Designing an antibody against a bacterial sugar-phosphate isomerase

The target is a bacterial sugar-phosphate isomerase of the RpiB/LacA/LacB family. Its site spans helices and neighbouring loops, with a mixture of aromatic, aliphatic and charged side chains.

Target sequence: MTIYLGADHDGWLLKEKIKLSLQKQGYKVSDQGNLKHEADDDYPDYAKRVALMMKKNKDSRGILCCDSGQGMLMAANRFQHLRAAFAHSEASIKQARQDEDVNVLCLMTKNLNLKKAESFINTFLSSKFLAIPRYKRRVQKLNKLG

Starting antibody Fv: VH: QVQLQESGPGLVKPSETLSLTCTVSGGSIDSDLYAWGWIRQPPGKGLEWIGSILVGVYISYNPSLKSRVTISVDTSKNQFSLKMNSMTAADTAVYYCARVGYFFNRRAPPQHHVYFDYWGQGTLVTVSS VL: QSALTQPPSVSGAPGQRVAISCTGSSANIGDGNPVHWYQQLPRTAPKLLIYGSSNRASGVPDRFSGSQSGTSASLVITGLQPEDEADYFCQSYDSSLGAQVFGTGTKVTVL

In silico complex, binder last:
Amino acid sequence: MTIYLGADHDGWLLKEKIKLSLQKQGYKVSDQGNLKHEADDDYPDYAKRVALMMKKNKDSRGILCCDSGQGMLMAANRFQHLRAAFAHSEASIKQARQDEDVNVLCLMTKNLNLKKAESFINTFLSSKFLAIPRYKRRVQKLNKLG
Amino acid sequence: QVQLQESGPGLVKPSETLSLTCTVSGGSIDSDLYAWGWIRQPPGKGLEWIGSILVGVYISYNPSLKSRVTISVDTSKNQFSLKMNSMTAADTAVYYCARVGYFFNRRAPPQHHVYFDYWGQGTLVTVSS
Amino acid sequence: QSALTQPPSVSGAPGQRVAISCTGSSANIGDGNPVHWYQQLPRTAPKLLIYGSSNRASGVPDRFSGSQSGTSASLVITGLQPEDEADYFCQSYDSSLGAQVFGTGTKVTVL
């Protein structure tokens, strides 16, 4: 499973620490930016880069970092193959994975340290879709919107 | 509240190596989203940035000092350290450790636009024979 | 030859307004780099006052304000109080030096 990372300038610091942490845990990680010196830093571009990579690799997850998480969430959910959820608690992340088969996690950088971000990500990566018939049907309908 | 405390010798002989350690409490040098830095102030004079470390990501040094300065970390002790080789009388100063915050600007690398929001109390280092 | 120059001293009576300039160049403030300000009370460590040119740090009274224009920045203290007697330093990144740089410092005296 490959993990694709994206961030705007506000999420850059968290993204770099997450990248290091996931690599140390043995995950295959691909950083889609913002990298060190990108001058035009529009958050929809990073959501798009992650979305295109995930379209090519169905055995993948996305993690997007920004200030409030709202813009990144909206951008990611414009893509039919992405189901993005905002990370505000381990319980909500687990539910989003189990019920909606969420494949992109959006992290808000305010008041979030690396240890808490790792806890959210570990919950995201370890929680399984329950795949019961009504949840599968709802996910199929969700993917066809737009 | 994050607190920083410098420790190390107050007297260093010329040509010897200064070794200082900053102990951080109330926060984590590794998991908090901050860098950690060293600044010095010669008696009665202004402030000079020495360098900063974002643990596991980068170290930045003042180019005027880079050839003789090393910043390192011990995450198990929540400490970061400064070594400065070839000390001279001109290196006599109060040495501060500080937490480094980021003020992000789209036009420049993130490590350029930093500020120092918590400081240790400082330790005077005198270079004398 | 400091990259950021400040007046050596300014003074004011209690309740008055003082302004401290920080003059830079196209390599620092003139490149749009933010300016940060520090207060250093006698025999103490510096304390962050202003970051990002105009944002007050936590616990800093609103009588302190900062601004930036062109190649210069300014720290303004209104309602000057005796406890404001200190040294004040600006700080920014200088691309020609490749370093964080501090201003030459300004001593504020309360008359």

Antibody residues are marked heavy or light, and numbering runs sequentially along each chain. All structures and binding effects here are computed, with none measured. Each variant is compared with the baseline, the best design up to that point.

1. Problem: Heavy Leu54 rests against target Leu13, and heavy Pro110 against target Trp12. What does heavy p.Leu54Asp/p.Pro110Arg do? Solution: Predicted binding is much weaker, and the baseline stays. The variant cannot be placed reliably, so its contacts are unknown. Charges probably suit these nonpolar partners poorly, though either substitution could be responsible.

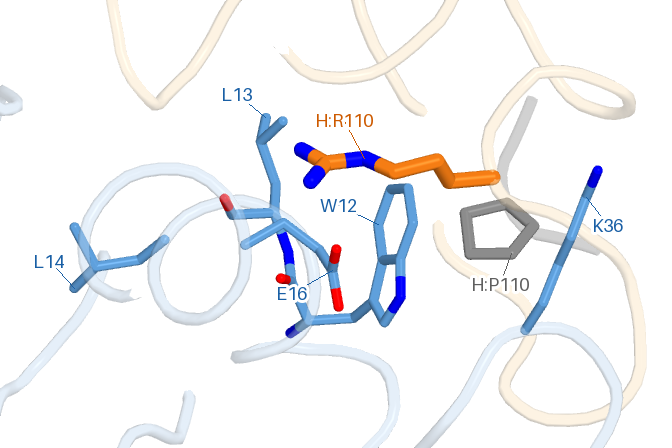
Heavy p.Pro110Arg is overlaid on the earlier pose near target Trp12 and Leu13, with the old side chain gray, the new one orange and target residues blue. Dashes in these pictures mark polar contacts in a single prediction; the discussion ignores those that don't recur across predictions.

2. Problem: Heavy Tyr34 grazes target Leu13. Heavy Arg106 contacts target His9, hydrogen-bonds to the backbone of target Asp41 and forms a salt bridge with target Asp42. How does heavy p.Tyr34Phe/p.Arg106Glu fare? Solution: It is predicted to be about neutral and is not kept. Heavy Phe34 still grazes target Leu13, while heavy Glu106 retains only target His9. The arginine's polar contacts appear dispensable, perhaps because water competes for them.

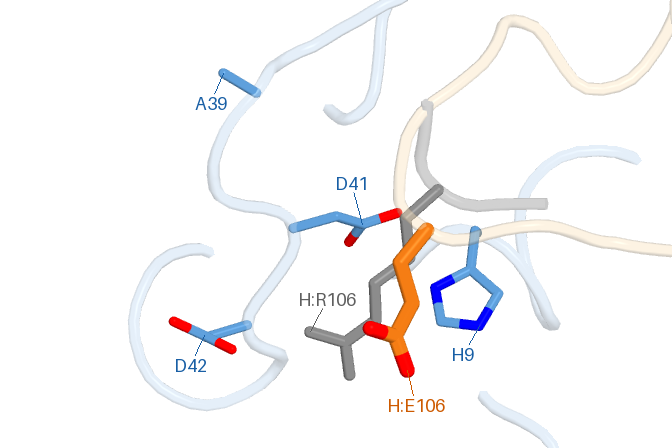
Heavy p.Arg106Glu is shown with target His9, Asp41 and Asp42.

3. Problem: Heavy Leu54 and Pro110 meet target Leu13 and Trp12, respectively. What follows from heavy p.Leu54Tyr/p.Pro110Arg? Solution: The variant underperforms badly in silico, has no dependable placement and is dropped. Avoiding a charge at heavy position 54 brings no rescue, which casts suspicion on the arginine without clearing the tyrosine.

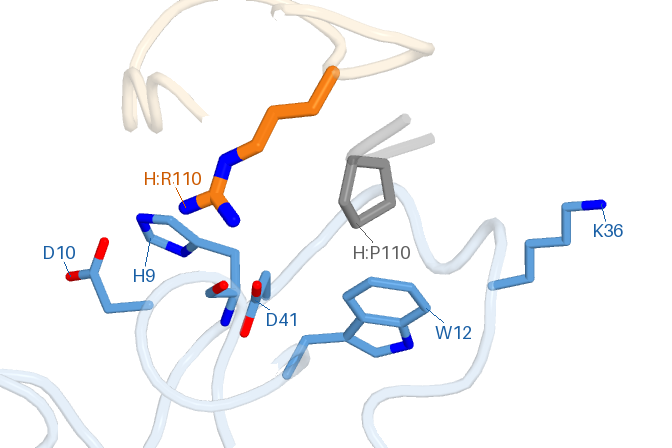
Heavy p.Pro110Arg is overlaid on the earlier pose near target His9, Trp12 and Asp41.

4. Problem: Heavy Pro110 lies against target Trp12. What happens with heavy p.Pro110Leu alone? Solution: This is predicted to be strongly deleterious, and proline stays. No clear binding mode emerges. Since leucine is also nonpolar, proline's compact ring or its restraint on the CDR-H3 backbone probably matters.

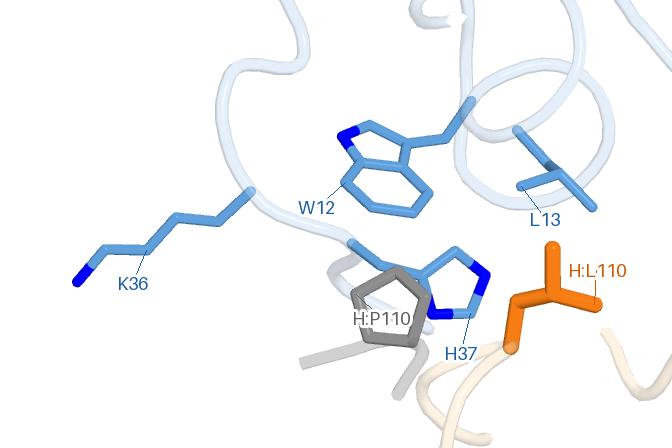
Heavy p.Pro110Leu appears with target Trp12, Leu13 and His37.

5. Problem: Heavy Asp30 makes a backbone hydrogen bond and a salt bridge to target Lys17. What is the effect of heavy p.Asp30Phe? Solution: Predicted binding is stronger, and this becomes the baseline. Heavy Phe30 loses the salt bridge, keeps the backbone bond and reaches target Leu114. Covering that nonpolar side chain plausibly outweighs the lost charge pair.

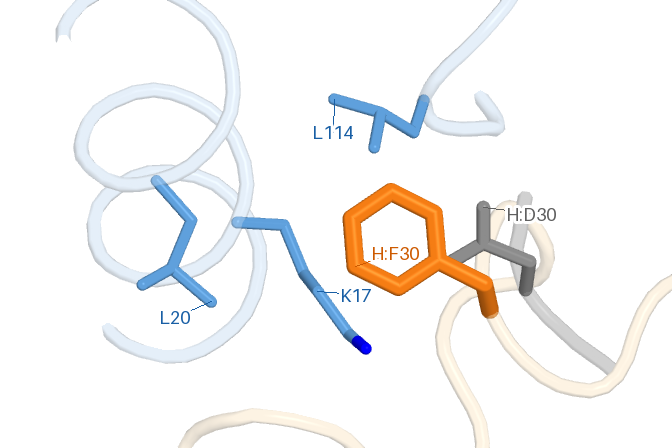
Heavy p.Asp30Phe is shown with target Lys17, Leu20 and Leu114.

6. Problem: Heavy Asp32 brushes target Lys17 and Asn113, and heavy Pro109 leans on target His37. How does heavy p.Asp32Glu/p.Pro109Glu compare? Solution: It underperforms in silico and is set aside. Heavy Glu32 brushes only target Lys17, and heavy Glu109 still meets target His37, but heavy Arg106 loses contact with target Asp41. Removing proline may loosen the loop, although neither substitution is tested alone.

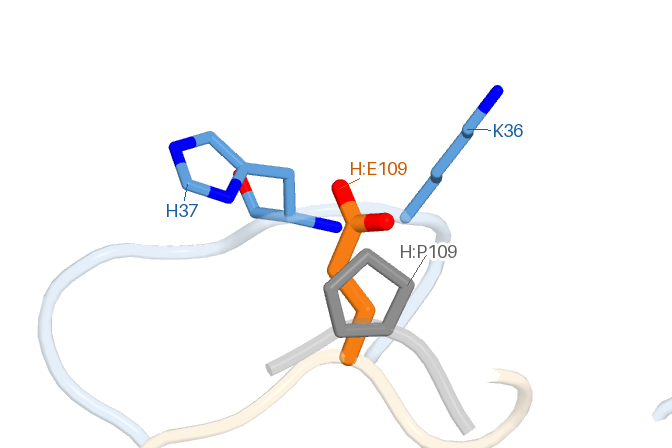
Heavy p.Pro109Glu appears beside target Lys36 and His37.

7. Problem: Heavy Leu33 nestles among target Leu13, Leu14 and Lys17. Heavy Arg106 touches target His9 and Asp41 and pairs with target Asp42. What comes of heavy p.Leu33Tyr/p.Arg106Thr? Solution: Predicted binding is far weaker, with no trustworthy pose, so the baseline holds. Given the earlier tolerance of glutamate at heavy position 106, crowding by the larger tyrosine is the likelier cause.

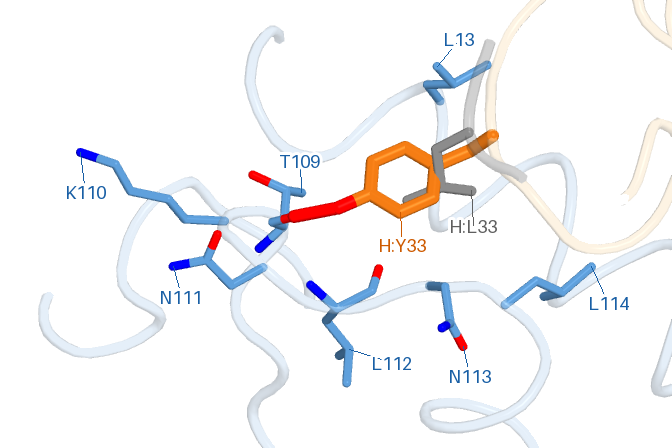
Heavy p.Leu33Tyr is shown with target Leu13, Asn113 and Leu114.

8. Problem: Heavy Ser31 shares a backbone-to-backbone hydrogen bond with target Leu114 and touches target Lys115, while heavy Phe103 has no consistent target contact. What does heavy p.Ser31Asp/p.Phe103Tyr do? Solution: The pair is predicted to be beneficial and joins the baseline. Heavy Asp31 keeps those contacts, and heavy Tyr103 gains no lasting partner. The aspartate might favor target Lys115, but it also sits near the like charge of target Glu118, so the contacts do not clearly explain the gain.

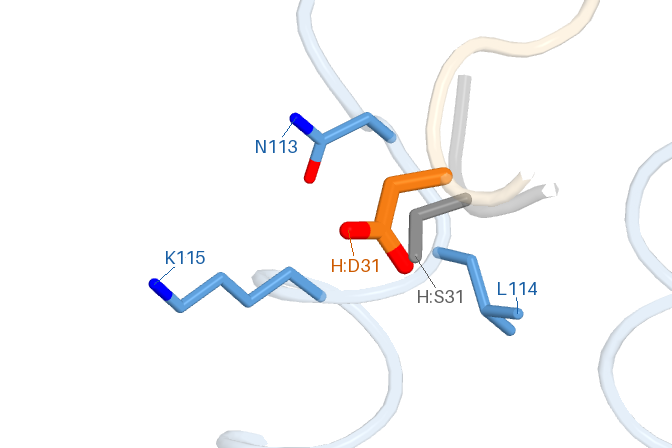
Heavy p.Ser31Asp appears with target Asn113, Leu114 and Lys115.

9. Problem: Heavy Phe30 bonds through its backbone to target Lys17 and touches target Leu20 and Leu114. Heavy Phe104 covers target His9, Asp10 and Leu13, while light Pro34 has no regular target partner. How does heavy p.Phe30Asp/p.Phe104Lys with light p.Pro34Val fare? Solution: It underperforms severely in silico and is discarded. Its placement is uncertain. Trading aromatic rings for charges may cost nonpolar contact, and the light substitution could also contribute.

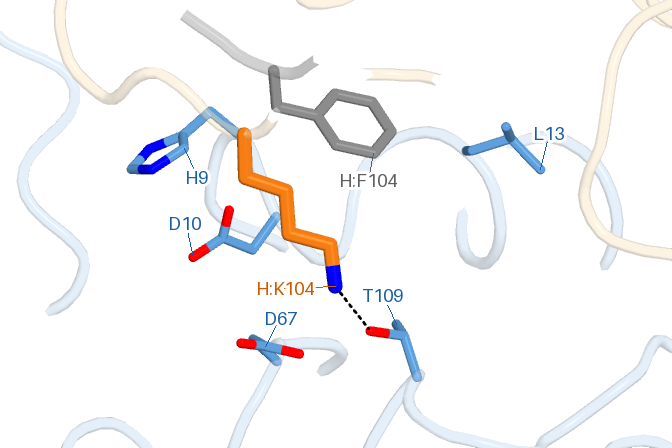
Heavy p.Phe104Lys is shown with target His9, Asp10 and Leu13.

10. Problem: Heavy Tyr58 contacts target Trp12, heavy Phe104 covers target His9, Asp10 and Leu13, and heavy Arg106 meets target His9. What results from heavy p.Tyr58Gln/p.Phe104Met/p.Arg106Ser? Solution: Predicted binding is essentially unchanged, and the baseline stays. Heavy Gln58 only skims target Trp12, heavy Met104 keeps target His9, and heavy Ser106 skims target His9 and Asp41. Heavy Pro109 also loses target His37. The diminished contacts seem to contribute little overall.

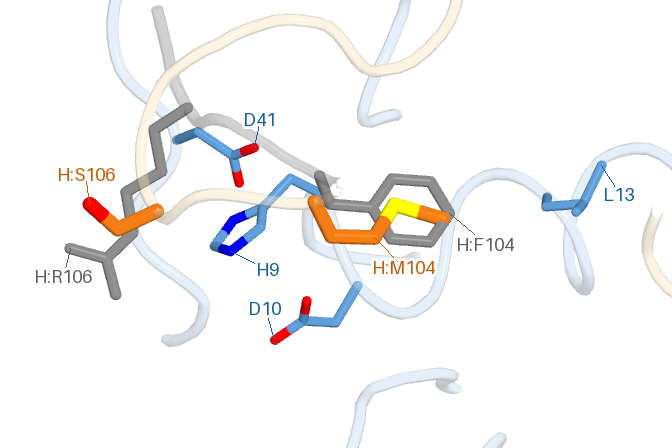
Heavy p.Phe104Met/p.Arg106Ser appears with target His9, Asp10, Leu13 and Asp41.

11. Problem: Heavy Leu54 sits against target Trp12 and Leu13, and heavy Phe104 against target His9, Asp10 and Leu13. The backbone of heavy Arg107 hydrogen-bonds to target His37. What about heavy p.Leu54Met/p.Phe104Pro/p.Arg107Leu? Solution: The combination is predicted to be highly deleterious and is rejected. With no settled pose, the cause is open: proline may distort CDR-H3, or methionine may fit the helix less well than leucine.

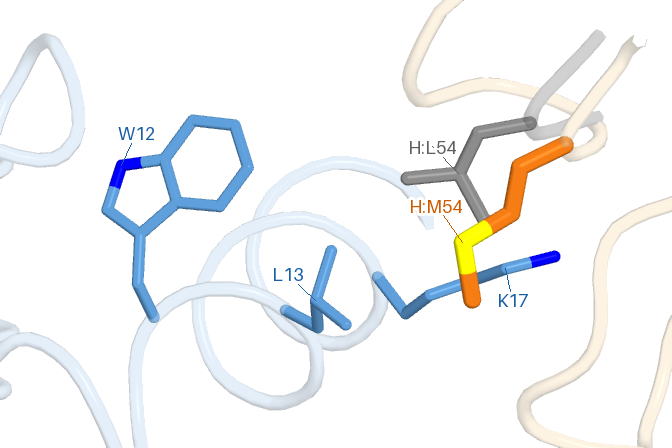
Heavy p.Leu54Met is shown with target Trp12, Leu13 and Lys17.

12. Problem: Heavy Phe30 touches target Leu20 and Leu114, and heavy Asp31 touches target Lys115 near target Glu118. Their backbones bond to target Lys17 and Leu114, respectively. How does heavy p.Phe30Leu/p.Asp31Ser compare? Solution: Predicted binding is weaker, so neither is kept. Both backbone bonds survive, and heavy Ser31 rests on target Leu114 in place of Lys115, but heavy Leu30 misses both target leucines. Its shorter reach may explain the loss, along with any cost of restoring serine.

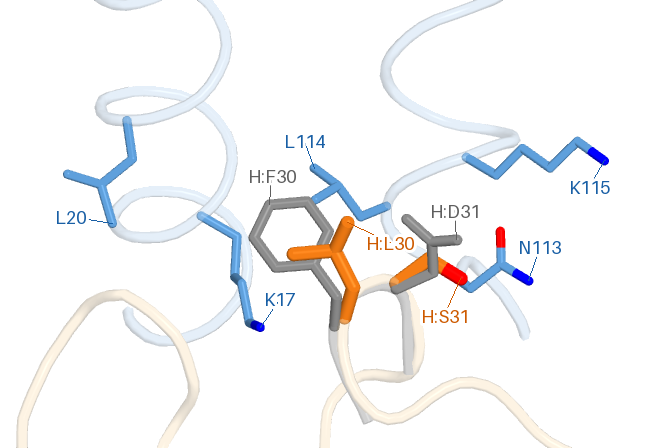
Heavy p.Phe30Leu/p.Asp31Ser appears with target Lys17, Leu20, Leu114 and Lys115.

13. Problem: Heavy Phe30 again reaches target Leu20 and Leu114, heavy Asp31 lies by target Lys115 and Glu118, and heavy Phe104 covers target His9, Asp10 and Leu13. What does heavy p.Phe30Asp/p.Asp31Arg/p.Phe104Leu do? Solution: It outperforms the baseline in silico and replaces it. Heavy Arg31 loses the backbone bond to target Leu114 but lies against that residue and forms a salt bridge with target Glu118. Heavy Asp30 keeps just its backbone bond to target Lys17, heavy Leu104 touches only target Asp10, and heavy Leu33 gains contact with target Lys17. Turning repulsion into attraction plausibly outweighs the lost aromatic contacts, though no substitution is isolated.

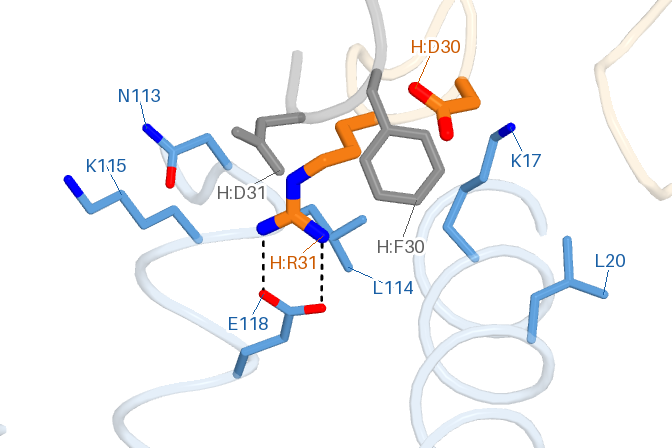
Heavy p.Phe30Asp/p.Asp31Arg is shown with target Lys17, Leu114 and Glu118.

14. Problem: Heavy Leu54 and Tyr102 both contact target Trp12 and Leu13, with the leucine also reaching target Lys17. Heavy Arg106 engages target His9, Asp41 and Asp42. What follows from heavy p.Leu54Ile/p.Tyr102Thr/p.Arg106Pro? Solution: Predicted binding is much weaker, and the baseline stands. No credible complex emerges. The beta-branched side chains may fit the helix poorly, or proline may bend the loop unfavorably.

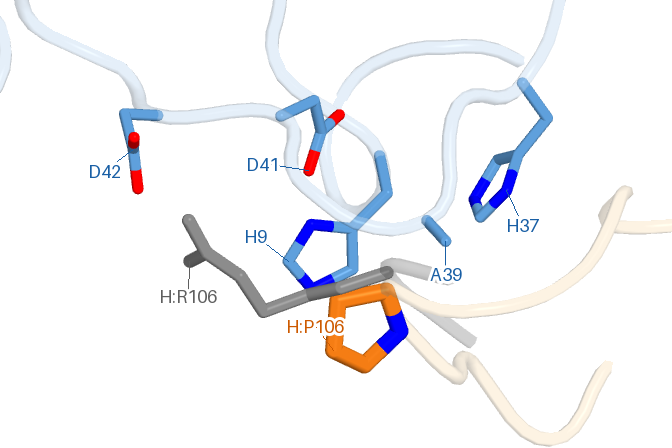
Heavy p.Arg106Pro appears with target His9, Asp41 and Asp42.

15. Problem: Heavy Tyr102 rests against target Trp12 and Leu13. What is the effect of heavy p.Tyr102Phe? Solution: The substitution is predicted to be beneficial and is carried forward. Heavy Phe102 keeps target Leu13 but loses target Trp12, so added contact does not explain the gain. Removing the hydroxyl may spare the cost of burying a polar group against a nonpolar surface.

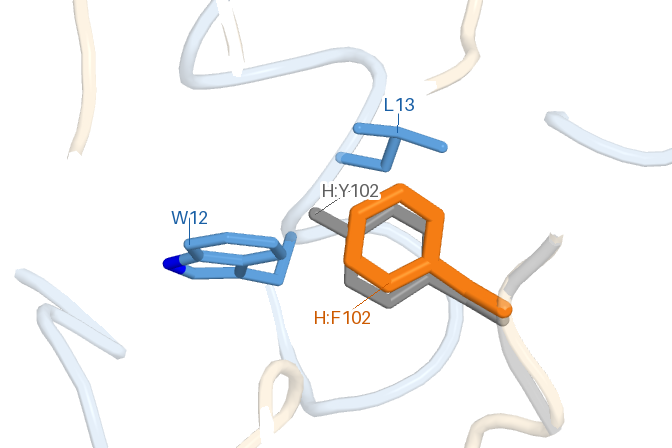
Heavy p.Tyr102Phe is shown with target Trp12 and Leu13.

The best design overall is variant 15, which far outperforms the start in silico and has a confidently modelled interface. It differs from the start by heavy p.Ser31Arg/p.Tyr102Phe/p.Phe103Tyr/p.Phe104Leu.

Final antibody Fv: VH: QVQLQESGPGLVKPSETLSLTCTVSGGSIDRDLYAWGWIRQPPGKGLEWIGSILVGVYISYNPSLKSRVTISVDTSKNQFSLKMNSMTAADTAVYYCARVGFYLNRRAPPQHHVYFDYWGQGTLVTVSS VL: QSALTQPPSVSGAPGQRVAISCTGSSANIGDGNPVHWYQQLPRTAPKLLIYGSSNRASGVPDRFSGSQSGTSASLVITGLQPEDEADYFCQSYDSSLGAQVFGTGTKVTVL

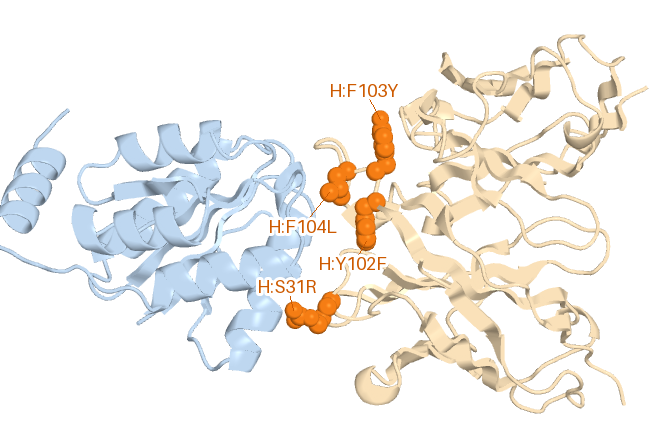
The whole final complex shows the target in pale blue and the antibody in pale orange, with side chains that differ from the start as orange spheres.

For this target, the predictions favor a closely fitted nonpolar surface over target Trp12, Leu13 and Leu14, supplied by heavy Leu33, Leu54, Val57, Tyr58, Phe102 and Pro110. Single substitutions support proline over leucine at heavy position 110 and phenylalanine over tyrosine at heavy position 102. Leucine also looks preferable at heavy positions 33 and 54, although that evidence comes only from combined substitutions.

Beside this patch, the backbones of heavy Asp30 and Val55 hydrogen-bond to target Lys17. The predictions favor reaching target Leu114, either with phenylalanine at heavy position 30 or, as in the best design, with an arginine at heavy position 31 that also pairs with target Glu118.

Heavy positions 58, 104 and 106 appear more forgiving, accepting glutamine, methionine or leucine, and glutamate or serine, respectively, and the salt bridge to target Asp42 seems optional. The predictions argue most directly against replacing heavy Pro110. More tentatively, they discourage putting charges against the nonpolar patch, reshaping the leucines that cover it, and introducing proline at heavy positions 104 or 106.